# Designing a minibinder for a Mesorhizobium DUF2188 protein

The binder covers one face of a helix, a neighboring strand and the loop between them on its target, a DUF2188 domain-containing protein from Mesorhizobium. This surface mixes aromatic rings with polar and charged side chains. All structures and binding outcomes here come from computation, not measurement.

Target sequence: MATVDDKTTGVRVERIDGQWAVQIFENGETTQHLFENEEFARNFAAGQRIRLNSPPIQPKHRQELPSDS

Starting binder, 92 residues: SIEELTRRLIEVFEKLAEILKDNPNAKPLVENFKAAVEKGLVRDAIPYAKFMKRYFKLEAIRSGDPKIVEEVEKYAEEVSKLLKELEKLANQ

The binder meets the target with helices 2 and 3. Each round makes substitutions in the binder, starting from the best design so far and being compared with it.

## Round 1: P28Y/F51S/R54N

Problem: Would P28Y/F51S/R54N be a gain or a loss for binding?

Solution: A predicted loss. Originally, P28 rests against target H33 and F44, F51 against target F40, N43 and F44, and R54 forms a salt bridge with target E39. The variant cannot be placed reliably, perhaps because it gives up both a central ring and a charge pair.

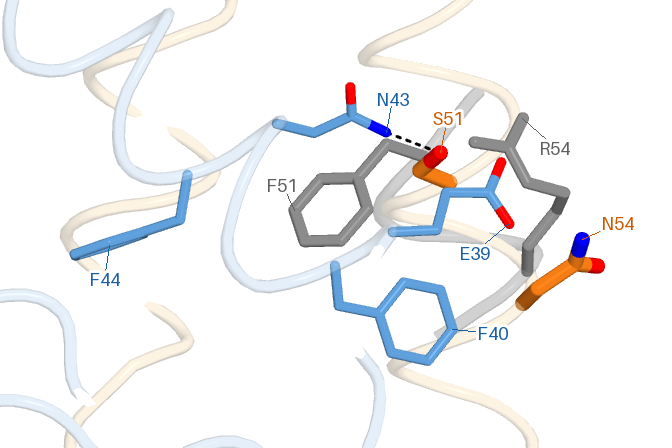
F51S/R54N near target E39, F40, N43 and F44, with old side chains gray, new ones orange and target residues blue. The close-ups each come from a single predicted structure, whose polar contacts are dashed; the text follows the consensus of the predictions, so the two can differ.

## Round 2: L29K/F51L/L58V

Problem: True or false: L29K/F51L/L58V would impair recognition of the target.

Solution: True, recognition is predicted to suffer. L29 touches target F44, L58 touches target F40, and F51 contacts both. No dependable complex emerges. A charged lysine and two smaller side chains may cover these nonpolar rings poorly.

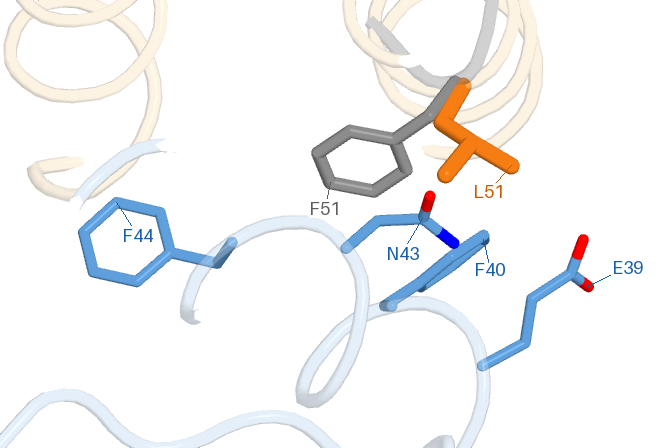
F51L superimposed on the earlier complex, with target E39, F40, N43 and F44.

## Round 3: R54N/Y55K

Problem: What does R54N/Y55K do to binding?

Solution: It weakens predicted binding. On helix 3, R54 pairs with target E39, while Y55 lies against target F35 and F40. The new arrangement is uncertain, but asparagine cannot form a salt bridge, and lysine offers no aromatic face.

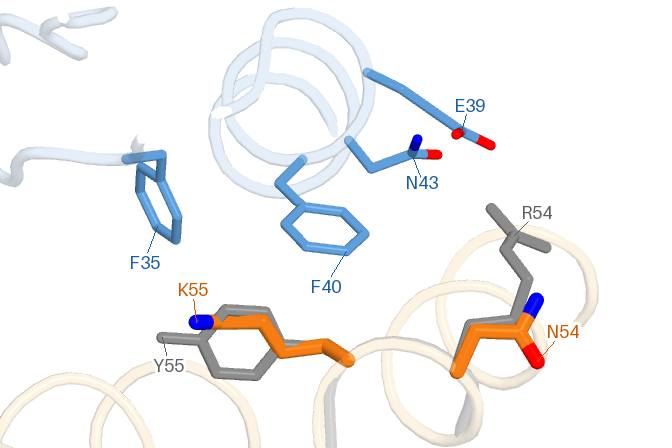
R54N/Y55K superimposed on the earlier complex, with target F35, E39, F40 and N43.

## Round 4: F51S/R54A/Y55L

Problem: Is F51S/R54A/Y55L likely to strengthen binding?

Solution: No, binding is expected to weaken. Helix 3 loses two rings that meet target F40, along with the charged partner of target E39. With no trustworthy placement for the variant, thinner coverage of this patch is only a plausible explanation.

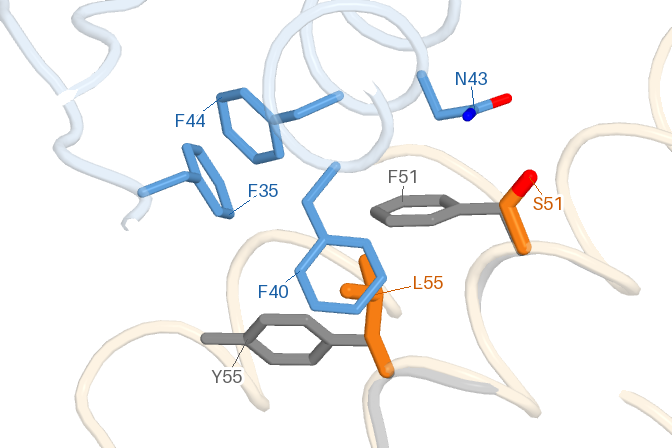
F51S/Y55L superimposed on the earlier complex, with target F35, F40, N43 and F44.

## Round 5: N25V/K39Y/F51Y

Problem: N25V/K39Y/F51Y: good idea or bad idea for binding?

Solution: Bad idea; computed binding drops. N25 hydrogen-bonds to target H33 and the backbone of target L34, which valine's side chain cannot do. Tyrosines also replace K39, beside target R51, and the central F51. The bound arrangement is unresolved, and no single substitution can be blamed.

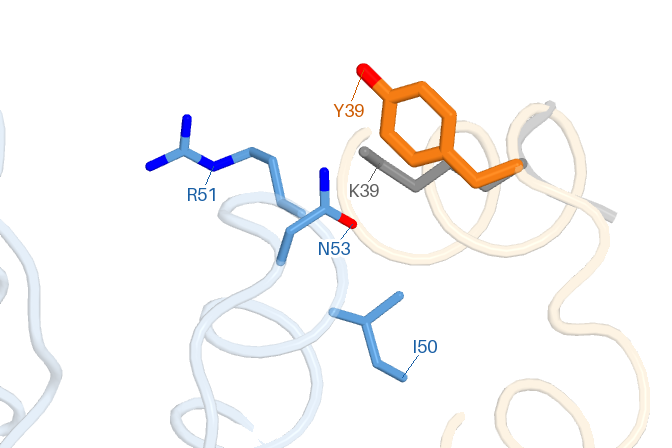
K39Y superimposed on the earlier complex, with target I50, R51 and N53.

## Round 6: N25F/A35D/L58W

Problem: Would skipping N25F/A35D/L58W mean missing a better binder?

Solution: No, predicted binding declines. Phenylalanine removes the hydrogen-bonding amide of N25, aspartate adds charge where A35 touches target R51, and tryptophan adds bulk where L58 meets target F40. Lost bonds or crowding could be responsible, but there is no reliable complex to inspect.

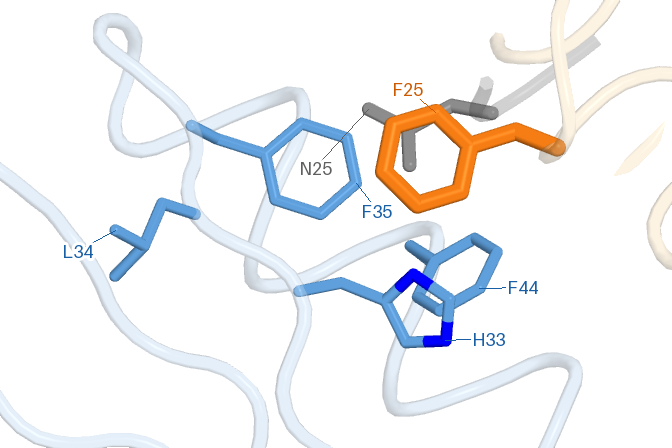
N25F with target H33, L34, F35 and F44.

## Round 7: N32D/A36M/V42I

Problem: Would N32D/A36M/V42I be a gain or a loss?

Solution: A large predicted gain, and all three substitutions carry forward. On helix 2, D32 keeps asparagine's hydrogen bond to target Q48 and adds a salt bridge with target R51. Where A36 only grazes target I50, the longer M36 lies against target G47 and I50. Position 42 makes no lasting contact either way, while binder R62 now reaches target E36. Charge pairing and fuller nonpolar packing may both contribute.

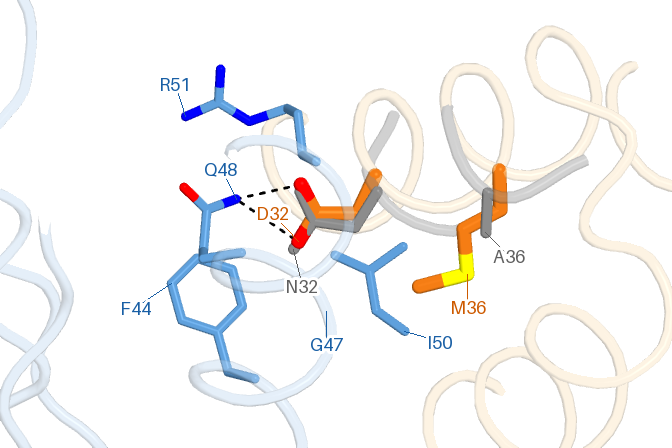
N32D/A36M with target F44, G47, Q48, I50 and R51.

## Round 8: A17K/F51Y

Problem: True or false: A17K/F51Y would impair recognition.

Solution: True, modelled recognition is impaired. Position 17, on helix 1, stays off the interface. Y51 retains phenylalanine's packing and adds hydrogen bonds to the backbone of target F40 and F44, so the contacts do not explain the loss. Burying a hydroxyl may cost more than those bonds repay.

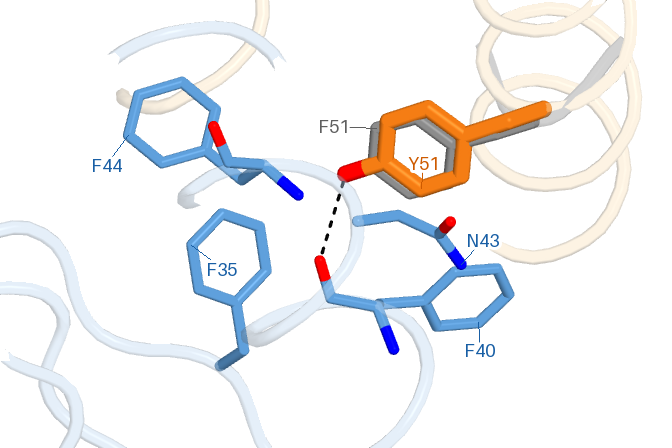
F51Y with target F35, F40, N43 and F44.

## Round 9: L29M/A35I/K57R

Problem: What does L29M/A35I/K57R do to binding?

Solution: It strengthens predicted binding, giving a new best design so far. L29 touches only target F44, whereas flexible M29 also reaches target F35. I35 keeps alanine's contact with target R51, and position 57 has no steady partner before or after. Binder M36 loses target G47, but broader coverage of the aromatic patch plausibly outweighs that.

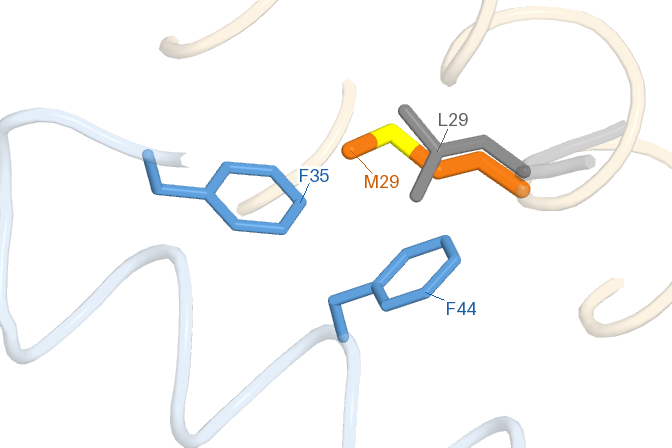
L29M with target F35 and F44.

## Round 10: M29I/D32G

Problem: Is M29I/D32G likely to strengthen binding?

Solution: No, it is predicted to weaken it greatly. I29 still meets target F35 and F44. G32, however, merely brushes target G47, giving up aspartate's hydrogen bonds to target Q48 and salt bridge with target R51. That looks like the main cost. Binder K39 and L41 also replace binder D44 against target I50.

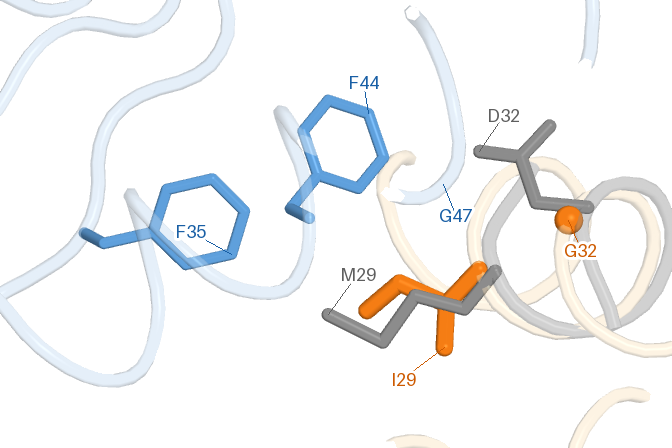
M29I/D32G with target F35, F44 and G47, the old binder superimposed on the new complex.

## Round 11: V12I/K21E/K88E

Problem: V12I/K21E/K88E: good idea or bad idea?

Solution: Neither, really; computed binding holds steady, and the substitutions are not kept. These positions lie on helix 1, a loop and helix 4. None engages the target consistently in either form, which probably explains why even two charge reversals matter little.

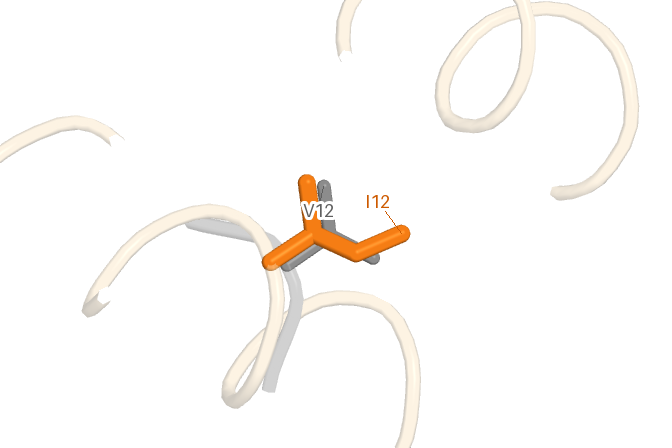
V12I, with no target residue near enough to draw.

## Round 12: N25Y/F51M

Problem: Would skipping N25Y/F51M mean missing a better binder?

Solution: No, predicted binding falls sharply. The small N25 fits against the target strand at H33, L34 and F35, where tyrosine may be too bulky. Methionine meanwhile replaces the ring facing target F40, N43 and F44. The variant finds no convincing placement, leaving the cause uncertain.

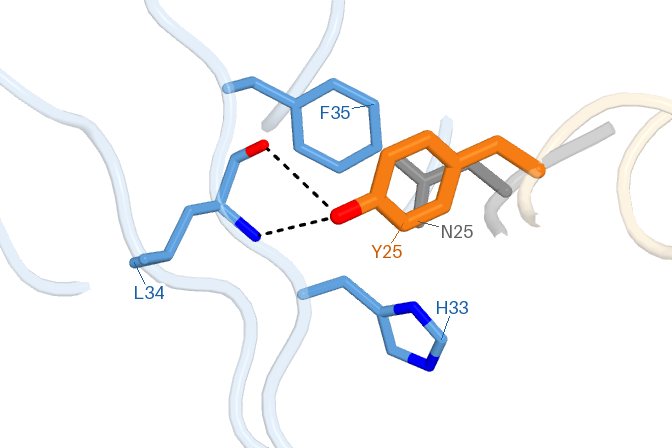
N25Y with target H33, L34 and F35.

## Round 13: P47N/Y55W

Problem: Would P47N/Y55W be a gain or a loss?

Solution: A predicted gain, and both substitutions carry forward. W55 meets target F35 and F40, as tyrosine does, but offers a broader ring system. Position 47 has no stable target contact in either form, though removing proline might steady helix 3. Either change could account for the improvement.

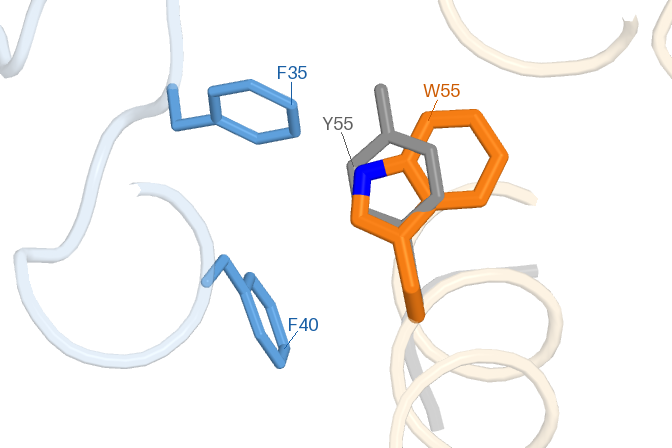
Y55W with target F35 and F40.

## Round 14: R8E/K21E/D32G

Problem: True or false: R8E/K21E/D32G would impair recognition.

Solution: True, and the predicted damage is large. Positions 8 and 21 remain outside the interface, while glycine again strips away the bonds from D32 to target Q48 and R51. Two steep losses sharing D32G suggest that this side chain matters greatly.

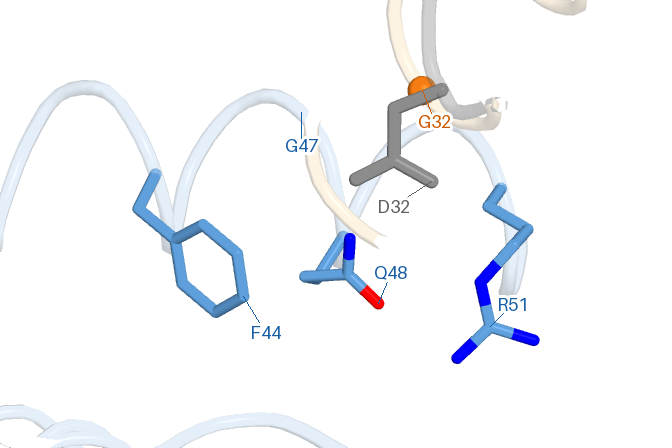
D32G with target F44, G47, Q48 and R51.

## Round 15: D32Y/F51S

Problem: What does D32Y/F51S do to binding?

Solution: It severely weakens modelled binding. A bulky ring replaces the compact acid beside target G47, Q48 and R51, and a small polar serine replaces the ring against target F40 and F44. Both seem poor matches, although no credible complex is available to confirm it.

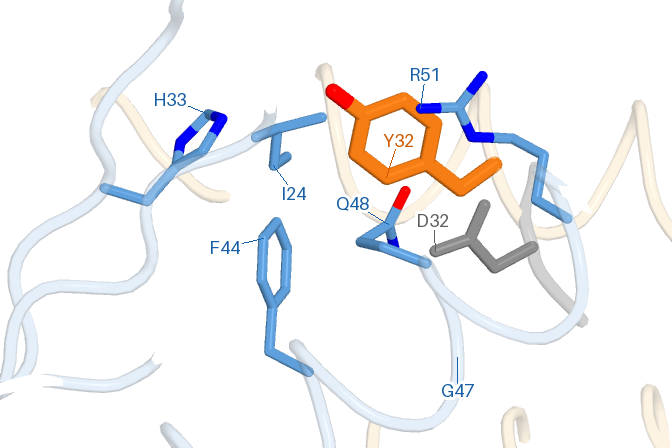
D32Y with target I24, H33, F44, G47, Q48 and R51.

## Round 16: N25H/D32N/F51I

Problem: Is N25H/D32N/F51I likely to strengthen binding?

Solution: No, much weaker binding is expected. H25 preserves the strand contacts. Neutral N32 hydrogen-bonds to target Q48 and the backbone of target F44, but loses the bonds to target R51 and the Q48 backbone. I51 trades target F44 for E39, and binder Y48 shifts from target G47 to N43. The altered network at position 32 is a plausible contributor.

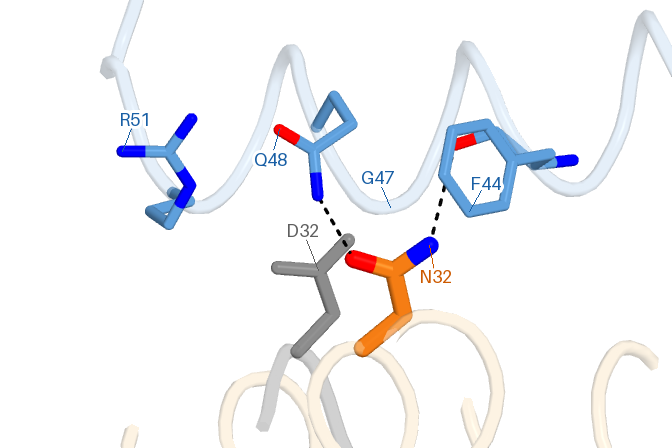
D32N with target F44, G47, Q48 and R51.

## Round 17: R7K/N25D/F51I

Problem: R7K/N25D/F51I: good idea or bad idea?

Solution: Neither; predicted binding is about the same, and nothing carries forward. Position 7 stays clear of the target. D25 keeps target H33 and F35 but loses the bond to the L34 backbone, and I51 again trades target F44 for E39. Even the salt bridge from binder D32 disappears, so it seems dispensable here. New contacts, from binder L41 to target I50 and binder Y48 to target N43, may compensate.

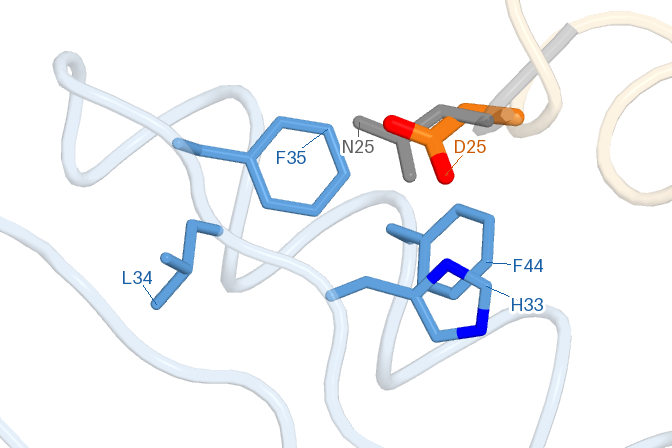
N25D with target H33, L34, F35 and F44.

## Round 18: F51M/W55Y

Problem: Would skipping F51M/W55Y mean missing a better binder?

Solution: No, it is predicted to bind about equally and is not kept. M51 retains target F40 and N43 but loses F44, while Y55 covers target F35 and F40 as tryptophan does. Binder D32 loses its bond to the target Q48 backbone. Tolerance of methionine here makes N25Y the likelier culprit in round 12.

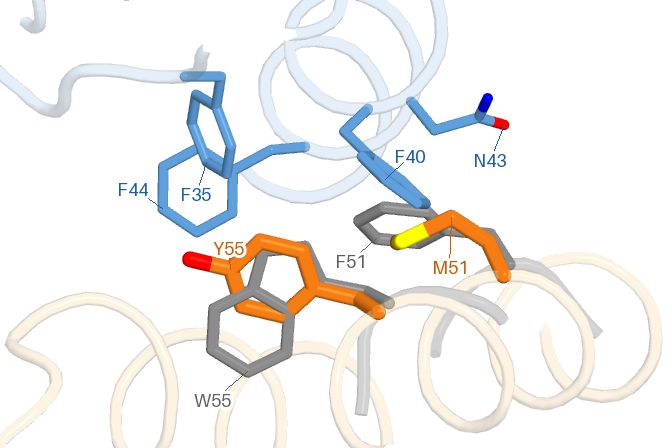
F51M/W55Y with target F35, F40, N43 and F44.

## What this target wants from a binder

The overall best design comes from round 13. It carries L29M/N32D/A35I/A36M/V42I/P47N/Y55W/K57R and is predicted to bind far better than the start, with a confidently modelled interface.

Final binder: SIEELTRRLIEVFEKLAEILKDNPNAKPMVEDFKIMVEKGLIRDAINYAKFMKRWFRLEAIRSGDPKIVEEVEKYAEEVSKLLKELEKLANQ

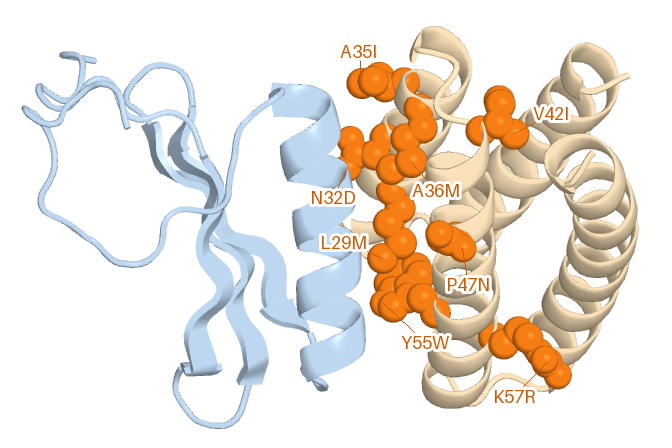
The final complex, with the target pale blue, the binder pale orange and side chains that differ from the start as orange spheres.

On binder helix 2, the predictions favor aspartate at 32, facing target Q48 and R51, and a small hydrogen-bonding residue, asparagine or aspartate, at 25 beside target H33. Nonpolar M29, I35 and M36 cover target F35 and F44, R51, and I50 respectively, though each arrives alongside other substitutions.

On helix 3, they favor nonpolar coverage of the target's phenylalanines: tryptophan or tyrosine at 55, leucine at 58, and phenylalanine at 51, where methionine or isoleucine can also serve in some combinations. Binder R54 and R62 supply positive partners for target E39 and E36.

The predictions argue most strongly against replacing D32 in the improved binder. With the caution that substitutions are always tested in groups, they also discourage valine, phenylalanine or tyrosine at binder position 25, serine or tyrosine at 51, lysine at 29 or 55, and removing the charge at 54.